The target is a bacterial DUF5678 domain-containing protein.

Target sequence: MAVGDFMTKEEIYAEFESEWIVLKDPVVENYEVKGGILVSHGKDRDAVYAKMSEIPIPRSIATMYTGKIPKGTAVVI

Starting antibody Fv, numbered sequentially along each chain: VH: EVQLVESGGGLVQPGGSLRLSCAASGFTFSEYWMSWVRQAPGKGLEWVANINADGSNTYYLDSLKGRFTISRDNAKNSLYLQMNSLRAEDTAVYYCARYQKRSSKDPSPWGQGTLVTVSS VL: DIQMTQSPSSLSASVGDRVTITCRASQGIYDDLAWYQQKPGKAPKLLLYAADKLASGVPSRFSGSGSGTDFTLTISSLQPEDFATYYCQQNYSYPWTFGQGTKVEIK

Structure prediction before any mutation:
């Protein structure tokens, strides 16, 4: 799987372990990202997010992190 | 056992067409992205095309767009490559390959290949 | 396009030697790098994926390292069955590209 691939959320989570993800043209259902075109991925968030500036406007972008929430992180319901 | 078997290669004149097939067995074919990769005689490997699991997205080497079409039939566990307007530089052994998921330790063998010769 | 450059293009080594093959990408590819072994007249065989993950059934004398642009395949103790050509391949971006290959001969 490569930059430019359309990937489902399930494919992204299976492929990339504890990585930051930038998607363009995301598919959103019920306010949840279901997939999108891979723009960048990697373990260095700043390097991955820097690729967002290369997408022409108007643009639709989603970001994801495929890692776990660290233990001890508060979750407000 | 995961197995991939290519077929449909042969001798064809420039401008001709061929359809390659790849029969898959030993795994859930519909869950995997698939590739075609070719190797000209005595040369290195060249990626040709990818197709996603349900066949909804395809990707090609730019120089082959419009001439080559990758497709799949998940009901028949089969991958295809339609090759039109063939040229001498398309002469190669064509392999099908299953994408190696990073989350899986399953074997991802290639097929043994099928030879396409484009010659007048 | 991302060019993949392998070094050396060929080598000869003795059984038991430690062999190192390098692969350099023309731009950063993170760890989206695979290594293949191909023997004459045979299909390529996947050795490593994601730069350092050993494929199923591959002997532990094979290992990989690197990230970004510089990658290494190591054979810790060369065996007679390791005579082959080795290819690196990036799957970071299209087109997917292979190195030109490294031929390993056993003496």
């Amino acid at each position: 799987m490569a930059v430019g691939d359309f990937m489902t959320k399930e494919e992204i989570y299976a492929e990339f372990e504890s990585e930051w993800i930038v998607l363009k043209d995301p598919v959103v259902e019920n306010y949840e990202v279901k997939g999108g075109i891979l723009v960048s991925h990697g373990k260095d968030r700043d390097a991955v997010y820097a690729k967002m500036s290369e997408i022409p406007i108007p643009r639709s972008i989603a970001t994801m992190y495929t890692g776990k929430i660290p233990k001890g992180t508060a979750v407000v319901i | 056992e995961v197995q991939l078997v290519e077929s449909g290669g042969g001798l064809v004149q420039p401008g001709g067409s061929l359809r390659l097939s790849c029969a898959a067995s030993g795994f859930t074919f519909s869950e995997y992205w698939m590739s075609w990769v070719r190797q000209a005689p005595g040369k290195g490997l060249e990626w040709v095309a990818n197709i996603n699991a349900d066949g909804s997205n395809t990707y090609y080497l730019d120089s082959l767009k419009g001439r080559f079409t990758i497709s799949r039939d998940n009901a028949k566990n089969s991958l295809y490559l339609q090759m039109n307007s063939l040229r001498a530089e398309d002469t190669a052994v064509y392999y099908c390959a299953r994408y190696q998921k990073r989350s899986s330790k399953d074997p991802s063998p290639w097929g043994q290949g099928t030879l396409v010769t484009v010659s007048s | 396009d991302i060019q993949m450059t392998q070094s050396p293009s060929s080598l000869s080594a003795s059984v038991g030697d430690r062999v190192t093959i390098t692969c350099r990408a023309s731009q950063g590819i993170y760890d989206d790098l695979a290594w293949y072994q191909q023997k004459p007249g045979k299909a390529p065989k996947l050795l490593l994926y994601a730069a350092d993950k050993l494929a199923s059934g591959v002997p532990s004398r094979f290992s990989g390292s690197g990230s970004g642009t510089d990658f290494t395949l190591t054979i810790s103790s060369l065996q007679p069955e390791d005579f082959a050509t080795y290819y690196c391949q990036q799957n970071y971006s299209y087109p997917w590209t292979f190195g030109q290959g490294t031929k390993v001969e056993i003496k």

All structures and affinity outcomes here are computed predictions, with no experimental measurements behind them.

## Trial 1

Heavy-chain N57D decreases predicted affinity relative to the starting design, the initial reference. Asn57 in CDR-H2 only grazes target Phe6, and the variant cannot be placed confidently. Added negative charge may suit this acidic surface poorly.

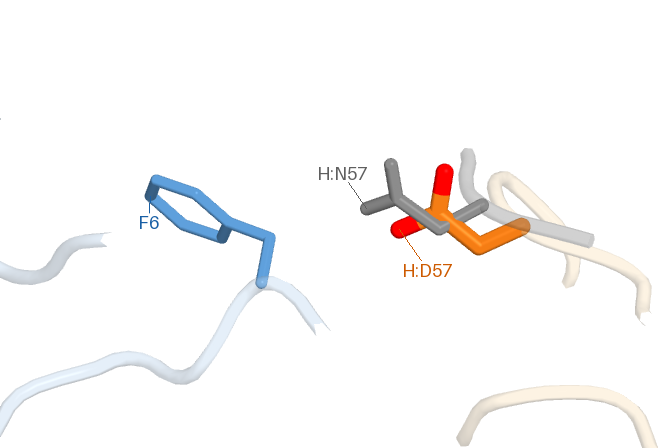
Heavy-chain N57D near target Phe6, with the old side chain gray, the new one orange and target residues blue. Dashes in these pictures mark polar contacts in a single prediction; the text counts only contacts that most of the models share.

## Trial 2

With heavy-chain R102E and light-chain D32I+S93H, predicted affinity decreases sharply. In the reference, Arg102 in CDR-H3 hydrogen-bonds to the target's Glu15 backbone and forms a salt bridge with Glu19, while Asp32 in CDR-L1 hydrogen-bonds to target His41. Ser93 contributes little contact. No reliable pose emerges; charge reversal beside Glu19 and loss of the histidine bond are both plausible causes.

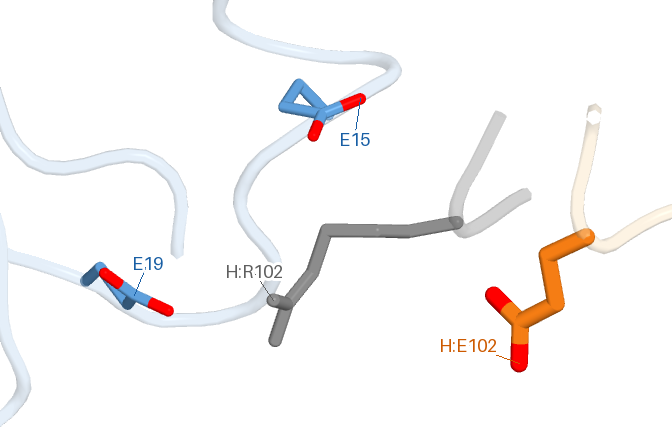
Heavy-chain R102E overlaid on the reference pose, with target Glu15 and Glu19.

## Trial 3

Heavy-chain Y99R increases predicted affinity. Tyr99 in CDR-H3 packs against and hydrogen-bonds to target Met1 and Glu15. Arginine keeps the Met1 packing and forms a salt bridge with target Asp5, although light-chain Trp96 loses contact with Met1. Charge complementarity probably outweighs the lost interactions. This variant becomes the reference.

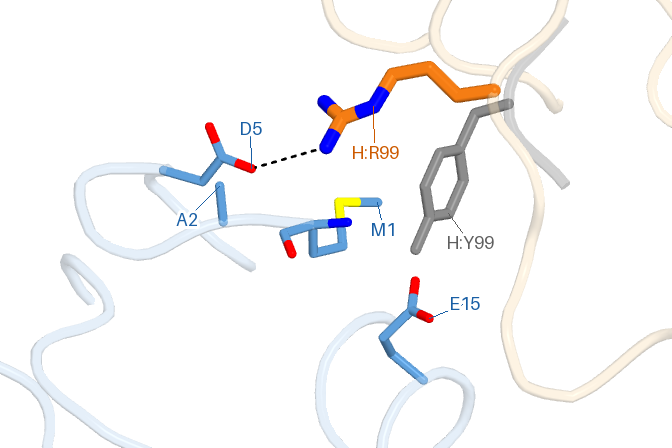
Heavy-chain Y99R with target Met1, Ala2, Asp5 and Glu15.

## Trial 4

Light-chain S93N leaves predicted affinity essentially unchanged. Ser93 in CDR-L3 brushes target Ala2 and Val3, whereas asparagine packs against Val3. The closer contact brings no evident benefit, and serine stays.

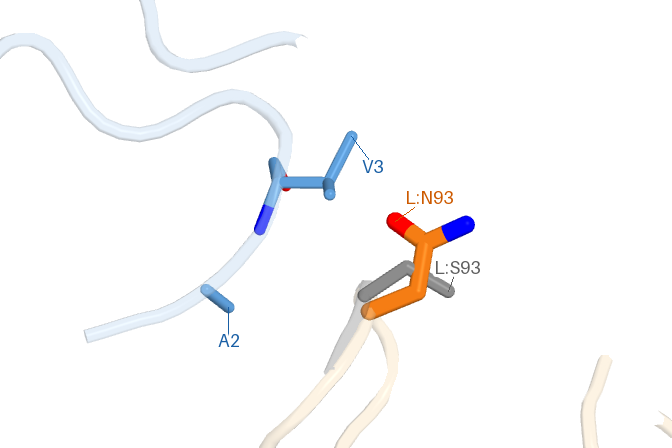
Light-chain S93N with target Ala2 and Val3.

## Trial 5

Predicted affinity increases with heavy-chain S103K and light-chain Y30N. Ser103 in CDR-H3 hydrogen-bonds to the target's Ala14 backbone. The longer lysine bonds to the Tyr13 backbone instead, lies against Ala14 and Glu17, and forms a salt bridge with Glu17. In CDR-L1, Asn30 trades tyrosine's packing on target His41, Gly42 and Val48 for a hydrogen bond to the His41 backbone. Either change could supply the gain, and both enter the reference.

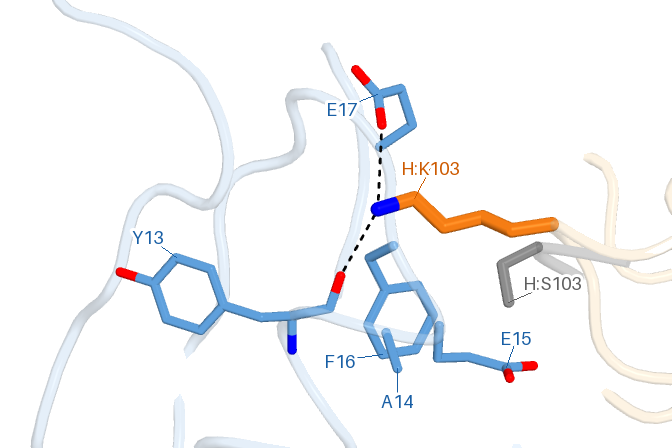
Heavy-chain S103K with target Tyr13 through Glu17.

## Trial 6

After heavy-chain K103L, predicted affinity is about the same. Leucine gives up lysine's hydrogen bond and salt bridge but packs along target Ala14 through Glu17, which apparently compensates. Lys103 is retained.

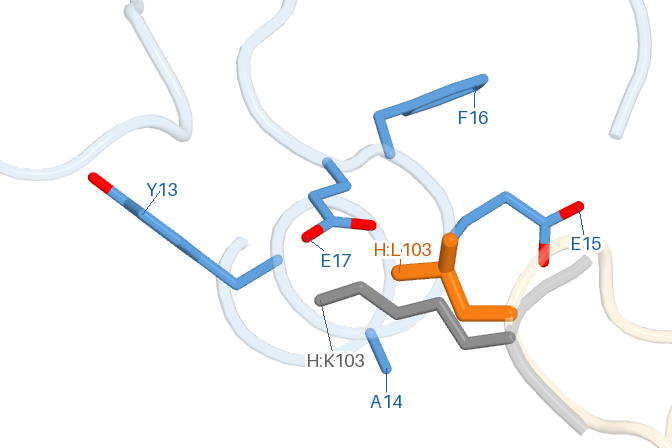
Heavy-chain K103L with target Tyr13 through Glu17.

## Trial 7

Light-chain N30F+N91Y has little effect on predicted affinity. Phe30 exchanges the hydrogen bond to the target's His41 backbone for packing on Ala47, Val48 and Lys51. Tyr91 in CDR-L3, like asparagine, only skims target Met1 and Ala2. Light-chain Asp32 gains packing on His41, while heavy-chain Trp33 loses packing on Glu11. These shifts may cancel, and neither change is kept.

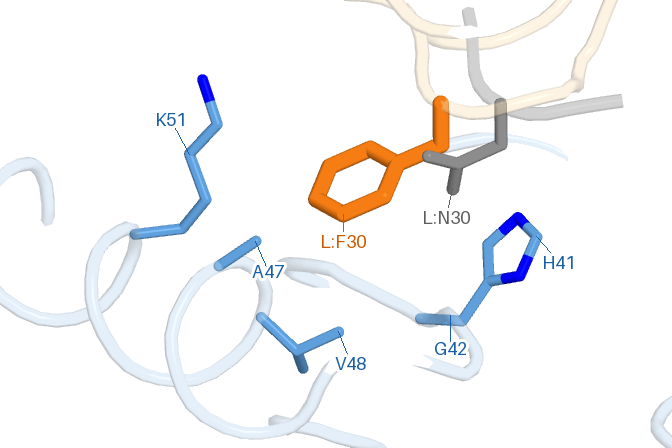
Light-chain N30F with target His41, Gly42, Ala47, Val48 and Lys51.

## Trial 8

With light-chain S93I, predicted affinity holds steady. Isoleucine packs against target Val3, as asparagine does. Neither polar nor hydrophobic contact here seems to add anything, so Ser93 remains.

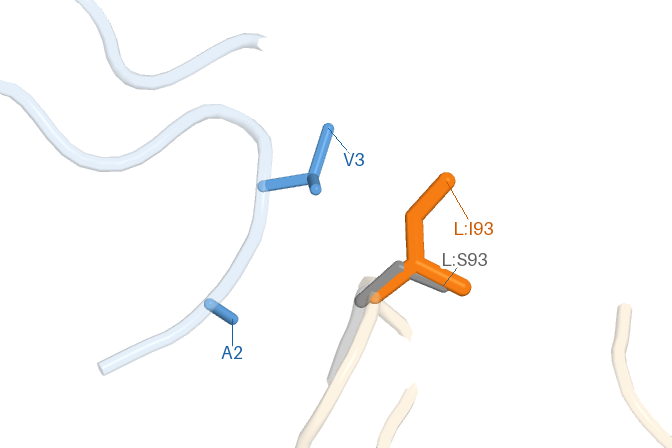
Light-chain S93I with target Ala2 and Val3.

## Trial 9

Heavy-chain K103M makes no appreciable difference to predicted affinity and is not adopted. Like leucine, methionine replaces lysine's polar bonds with packing along target Ala14 through Glu17. Reaching this stretch may matter more than carrying a charge.

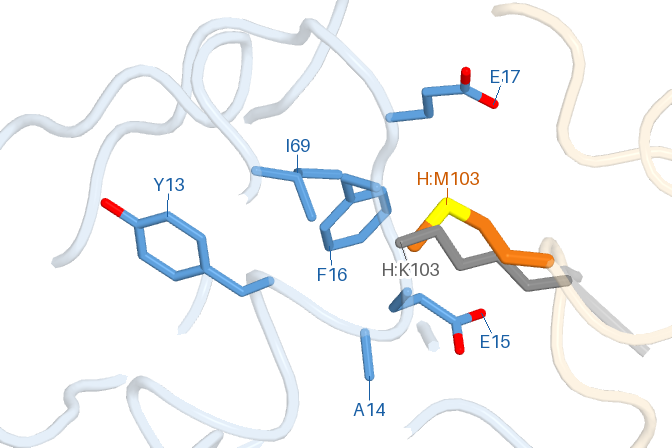
Heavy-chain K103M with target Tyr13 through Glu17 and Ile69.

## Trial 10

Light-chain D32A causes a large decrease in predicted affinity. Alanine cannot reproduce aspartate's hydrogen bond to target His41, and the binding pose becomes uncertain. This isolated change suggests that the bond is an important anchor, and its loss could also explain trial 2.

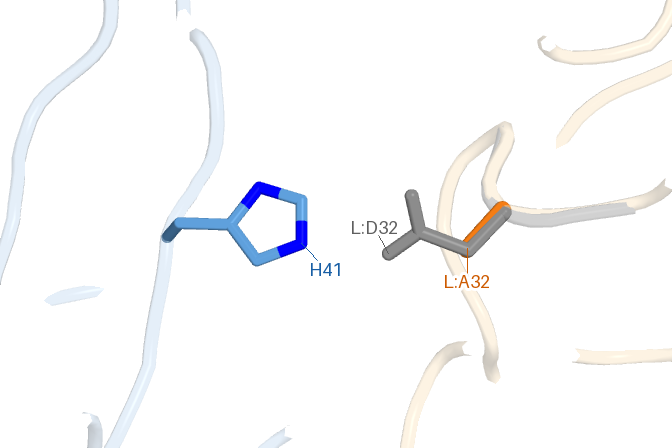
Light-chain D32A overlaid on the reference pose, with target His41.

## Trial 11

Combining heavy-chain Y59L with light-chain Y94F decreases predicted affinity substantially. Both tyrosines pack against target Asp5. Tyr59 in CDR-H2 also hydrogen-bonds to the Phe6 backbone, while Tyr94 in CDR-L3 hydrogen-bonds to Asp5 and contacts Ala2. The variant has no dependable pose. Both replacements lack the hydroxyl that probably secures this target strand, but their effects cannot be separated.

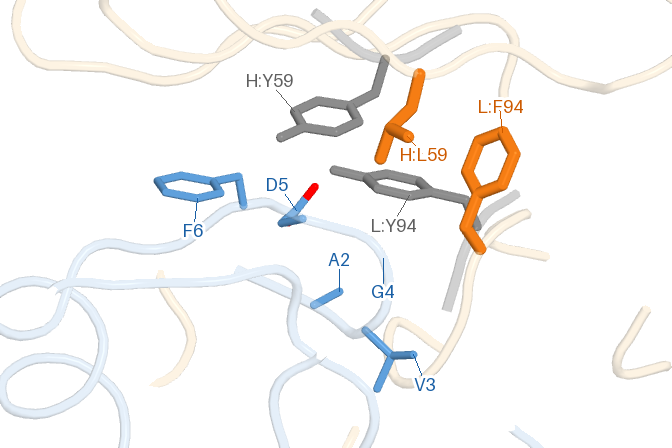
Light-chain Y94F and heavy-chain Y59L with target Ala2 through Phe6.

## Trial 12

Heavy-chain Y59L+R99E+R102Y gives a steep decrease in predicted affinity. In this model of the reference, Arg99 pairs with target Glu15 rather than Asp5, and Arg102 pairs with Glu19. The changes remove both positive charges and the Tyr59 hydroxyl, and introduce a carboxylate that the target probably repels. No pose is confident enough to distinguish these effects.

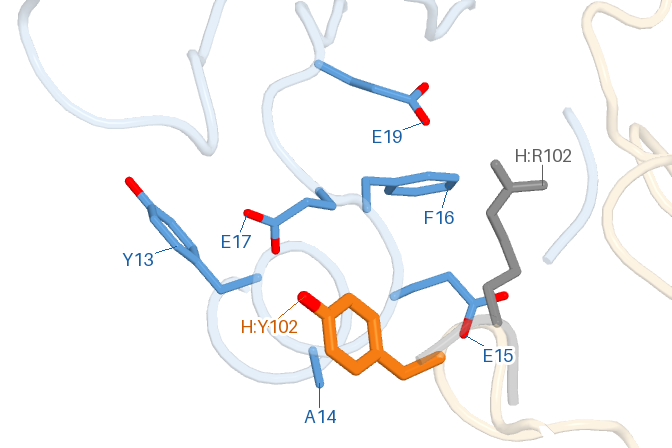
Heavy-chain R102Y overlaid on the reference pose, with target Tyr13 through Glu17 and Glu19.

## Trial 13

Predicted affinity decreases with heavy-chain K103Y. Tyrosine loses lysine's bonds to target Tyr13 and Glu17 and makes only glancing contact with Glu15. Its rigid ring seems unable to supply the compensating packing that leucine and methionine provide.

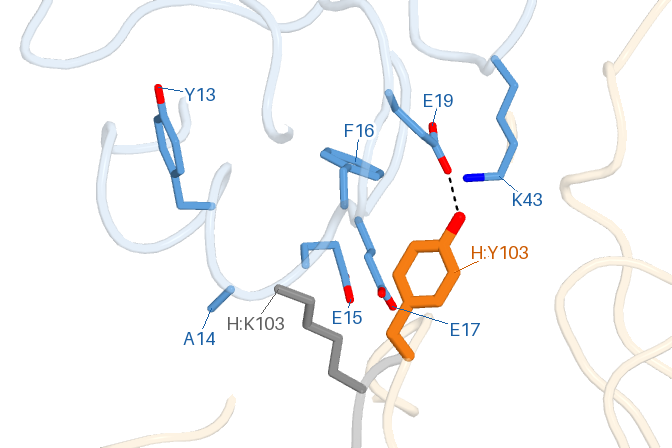
Heavy-chain K103Y with target Tyr13 through Glu17, Glu19 and Lys43.

## Trial 14

Light-chain W96I increases predicted affinity. Trp96 in CDR-L3 packs against target Ala2, which isoleucine scarcely reaches, and heavy-chain Lys103 gains packing on target Phe16. The local contacts do not explain the gain, though reduced bulk may let neighbouring loops settle. Ile96 joins the reference.

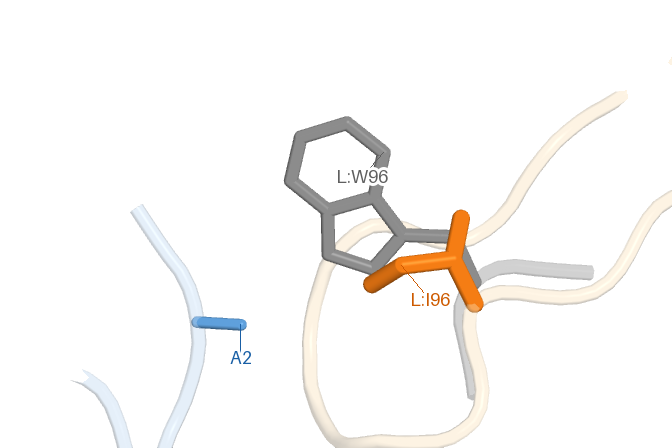
Light-chain W96I with target Ala2.

## Trial 15

For heavy-chain Y59D+R99G+R102L, predicted affinity decreases greatly. The replacements remove the groups that bond to the target's Phe6 backbone, Asp5 and Glu19, and the complex cannot be modelled with confidence. Asp59 may also repel Asp5, while Gly99 has no side chain to pack against Met1. No single change can be blamed.

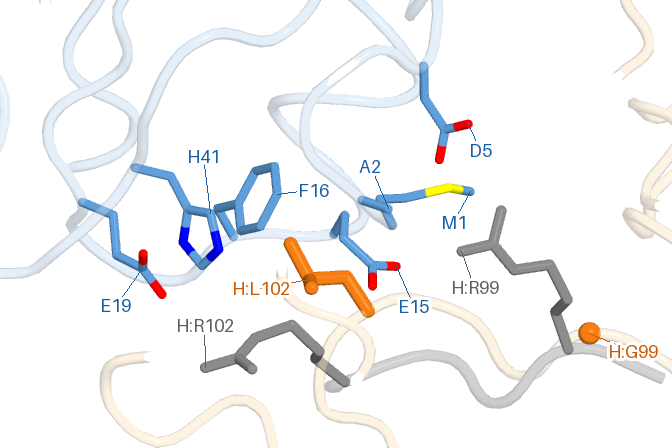
Heavy-chain R102L+R99G overlaid on the reference pose, with target Met1, Ala2, Asp5, Glu15, Phe16, Glu19 and His41.

## Trial 16

Heavy-chain W33I+Q100L with light-chain Y92N markedly decreases predicted affinity. Trp33 in CDR-H1 covers target Met1, Asp5, Phe6 and Glu11 and hydrogen-bonds to Glu11; isoleucine retains only Met1. Asn92 in CDR-L3 keeps the backbone hydrogen bond to target Val3 but loses tyrosine's packing. Heavy-chain position 100 remains marginal.

Elsewhere, light-chain Asp32 gains packing on His41, but light-chain Asp31 approaches the like-charged Glu19 and heavy-chain Lys103 loses its salt bridge. Lost aromatic packing is a likely contributor to the decrease.

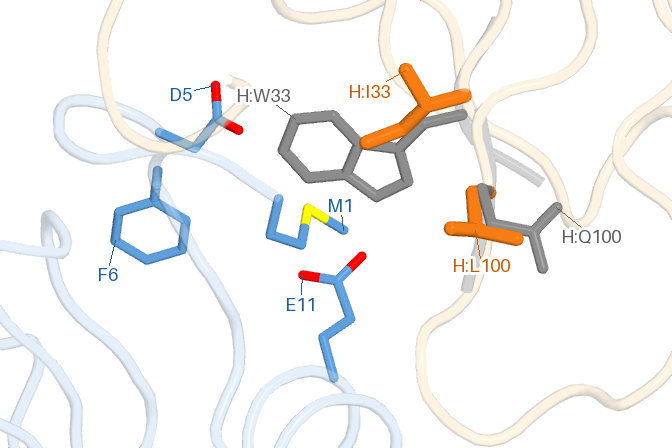
Heavy-chain W33I+Q100L with target Met1, Asp5, Phe6 and Glu11.

## Trial 17

With heavy-chain S30R+A53I+K101N, predicted affinity increases. Lys101 in CDR-H3 hardly contacts target Glu15, whereas asparagine packs against it and hydrogen-bonds to both Glu15 and the Ala14 backbone. Position 30 makes no persistent contact, and position 53 only grazes Glu11, before and after. Heavy-chain Arg102 gains packing on His41, while Trp33 loses packing on Glu11. Asn101 offers the most direct explanation, though it is not tested alone. All three changes are kept.

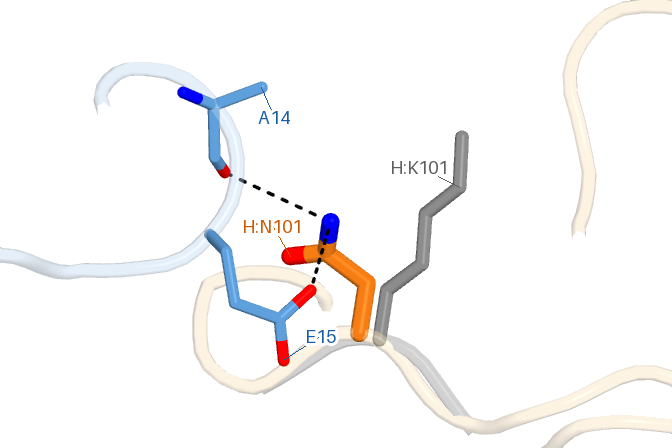
Heavy-chain K101N with target Ala14 and Glu15.

## Final design

The best design is that of trial 17, carrying heavy-chain S30R+A53I+Y99R+K101N+S103K and light-chain Y30N+W96I. Its predicted affinity is far higher than that of the starting design, and its interface is modelled with confidence.

Final sequence: VH: EVQLVESGGGLVQPGGSLRLSCAASGFTFREYWMSWVRQAPGKGLEWVANINIDGSNTYYLDSLKGRFTISRDNAKNSLYLQMNSLRAEDTAVYYCARRQNRKSKDPSPWGQGTLVTVSS VL: DIQMTQSPSSLSASVGDRVTITCRASQGINDDLAWYQQKPGKAPKLLLYAADKLASGVPSRFSGSGSGTDFTLTISSLQPEDFATYYCQQNYSYPITFGQGTKVEIK

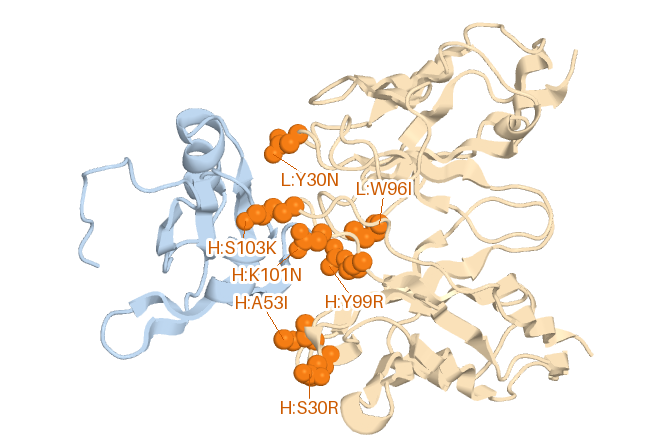
The final complex, with the target pale blue, the binder pale orange and side chains that differ from the start as orange spheres.

## What the predictions favor

At the target's N-terminus and Glu11, the predictions favor aromatic side chains that can also hydrogen-bond: heavy-chain Trp33 and Tyr59, and light-chain Tyr94. Light-chain Tyr92 adds packing on Val3. The evidence for these positions comes from combined changes.

The target's acidic residues favor heavy-chain Arg99 near Asp5 and Glu15, and apparently Arg102 near Glu19. Position 101 appears to suit a short polar side chain, while 103 accepts lysine, leucine or methionine. Target His41 calls for a hydrogen-bond partner, supplied by light-chain Asp32 and supplemented by Asn30. Light-chain position 96 prefers isoleucine to tryptophan, and 93 tolerates serine, asparagine or isoleucine.

The predictions argue against new negative charges near the acidic surface, tyrosine at heavy-chain 103, removal of light-chain Asp32, and joint replacement of the anchoring aromatics or arginines.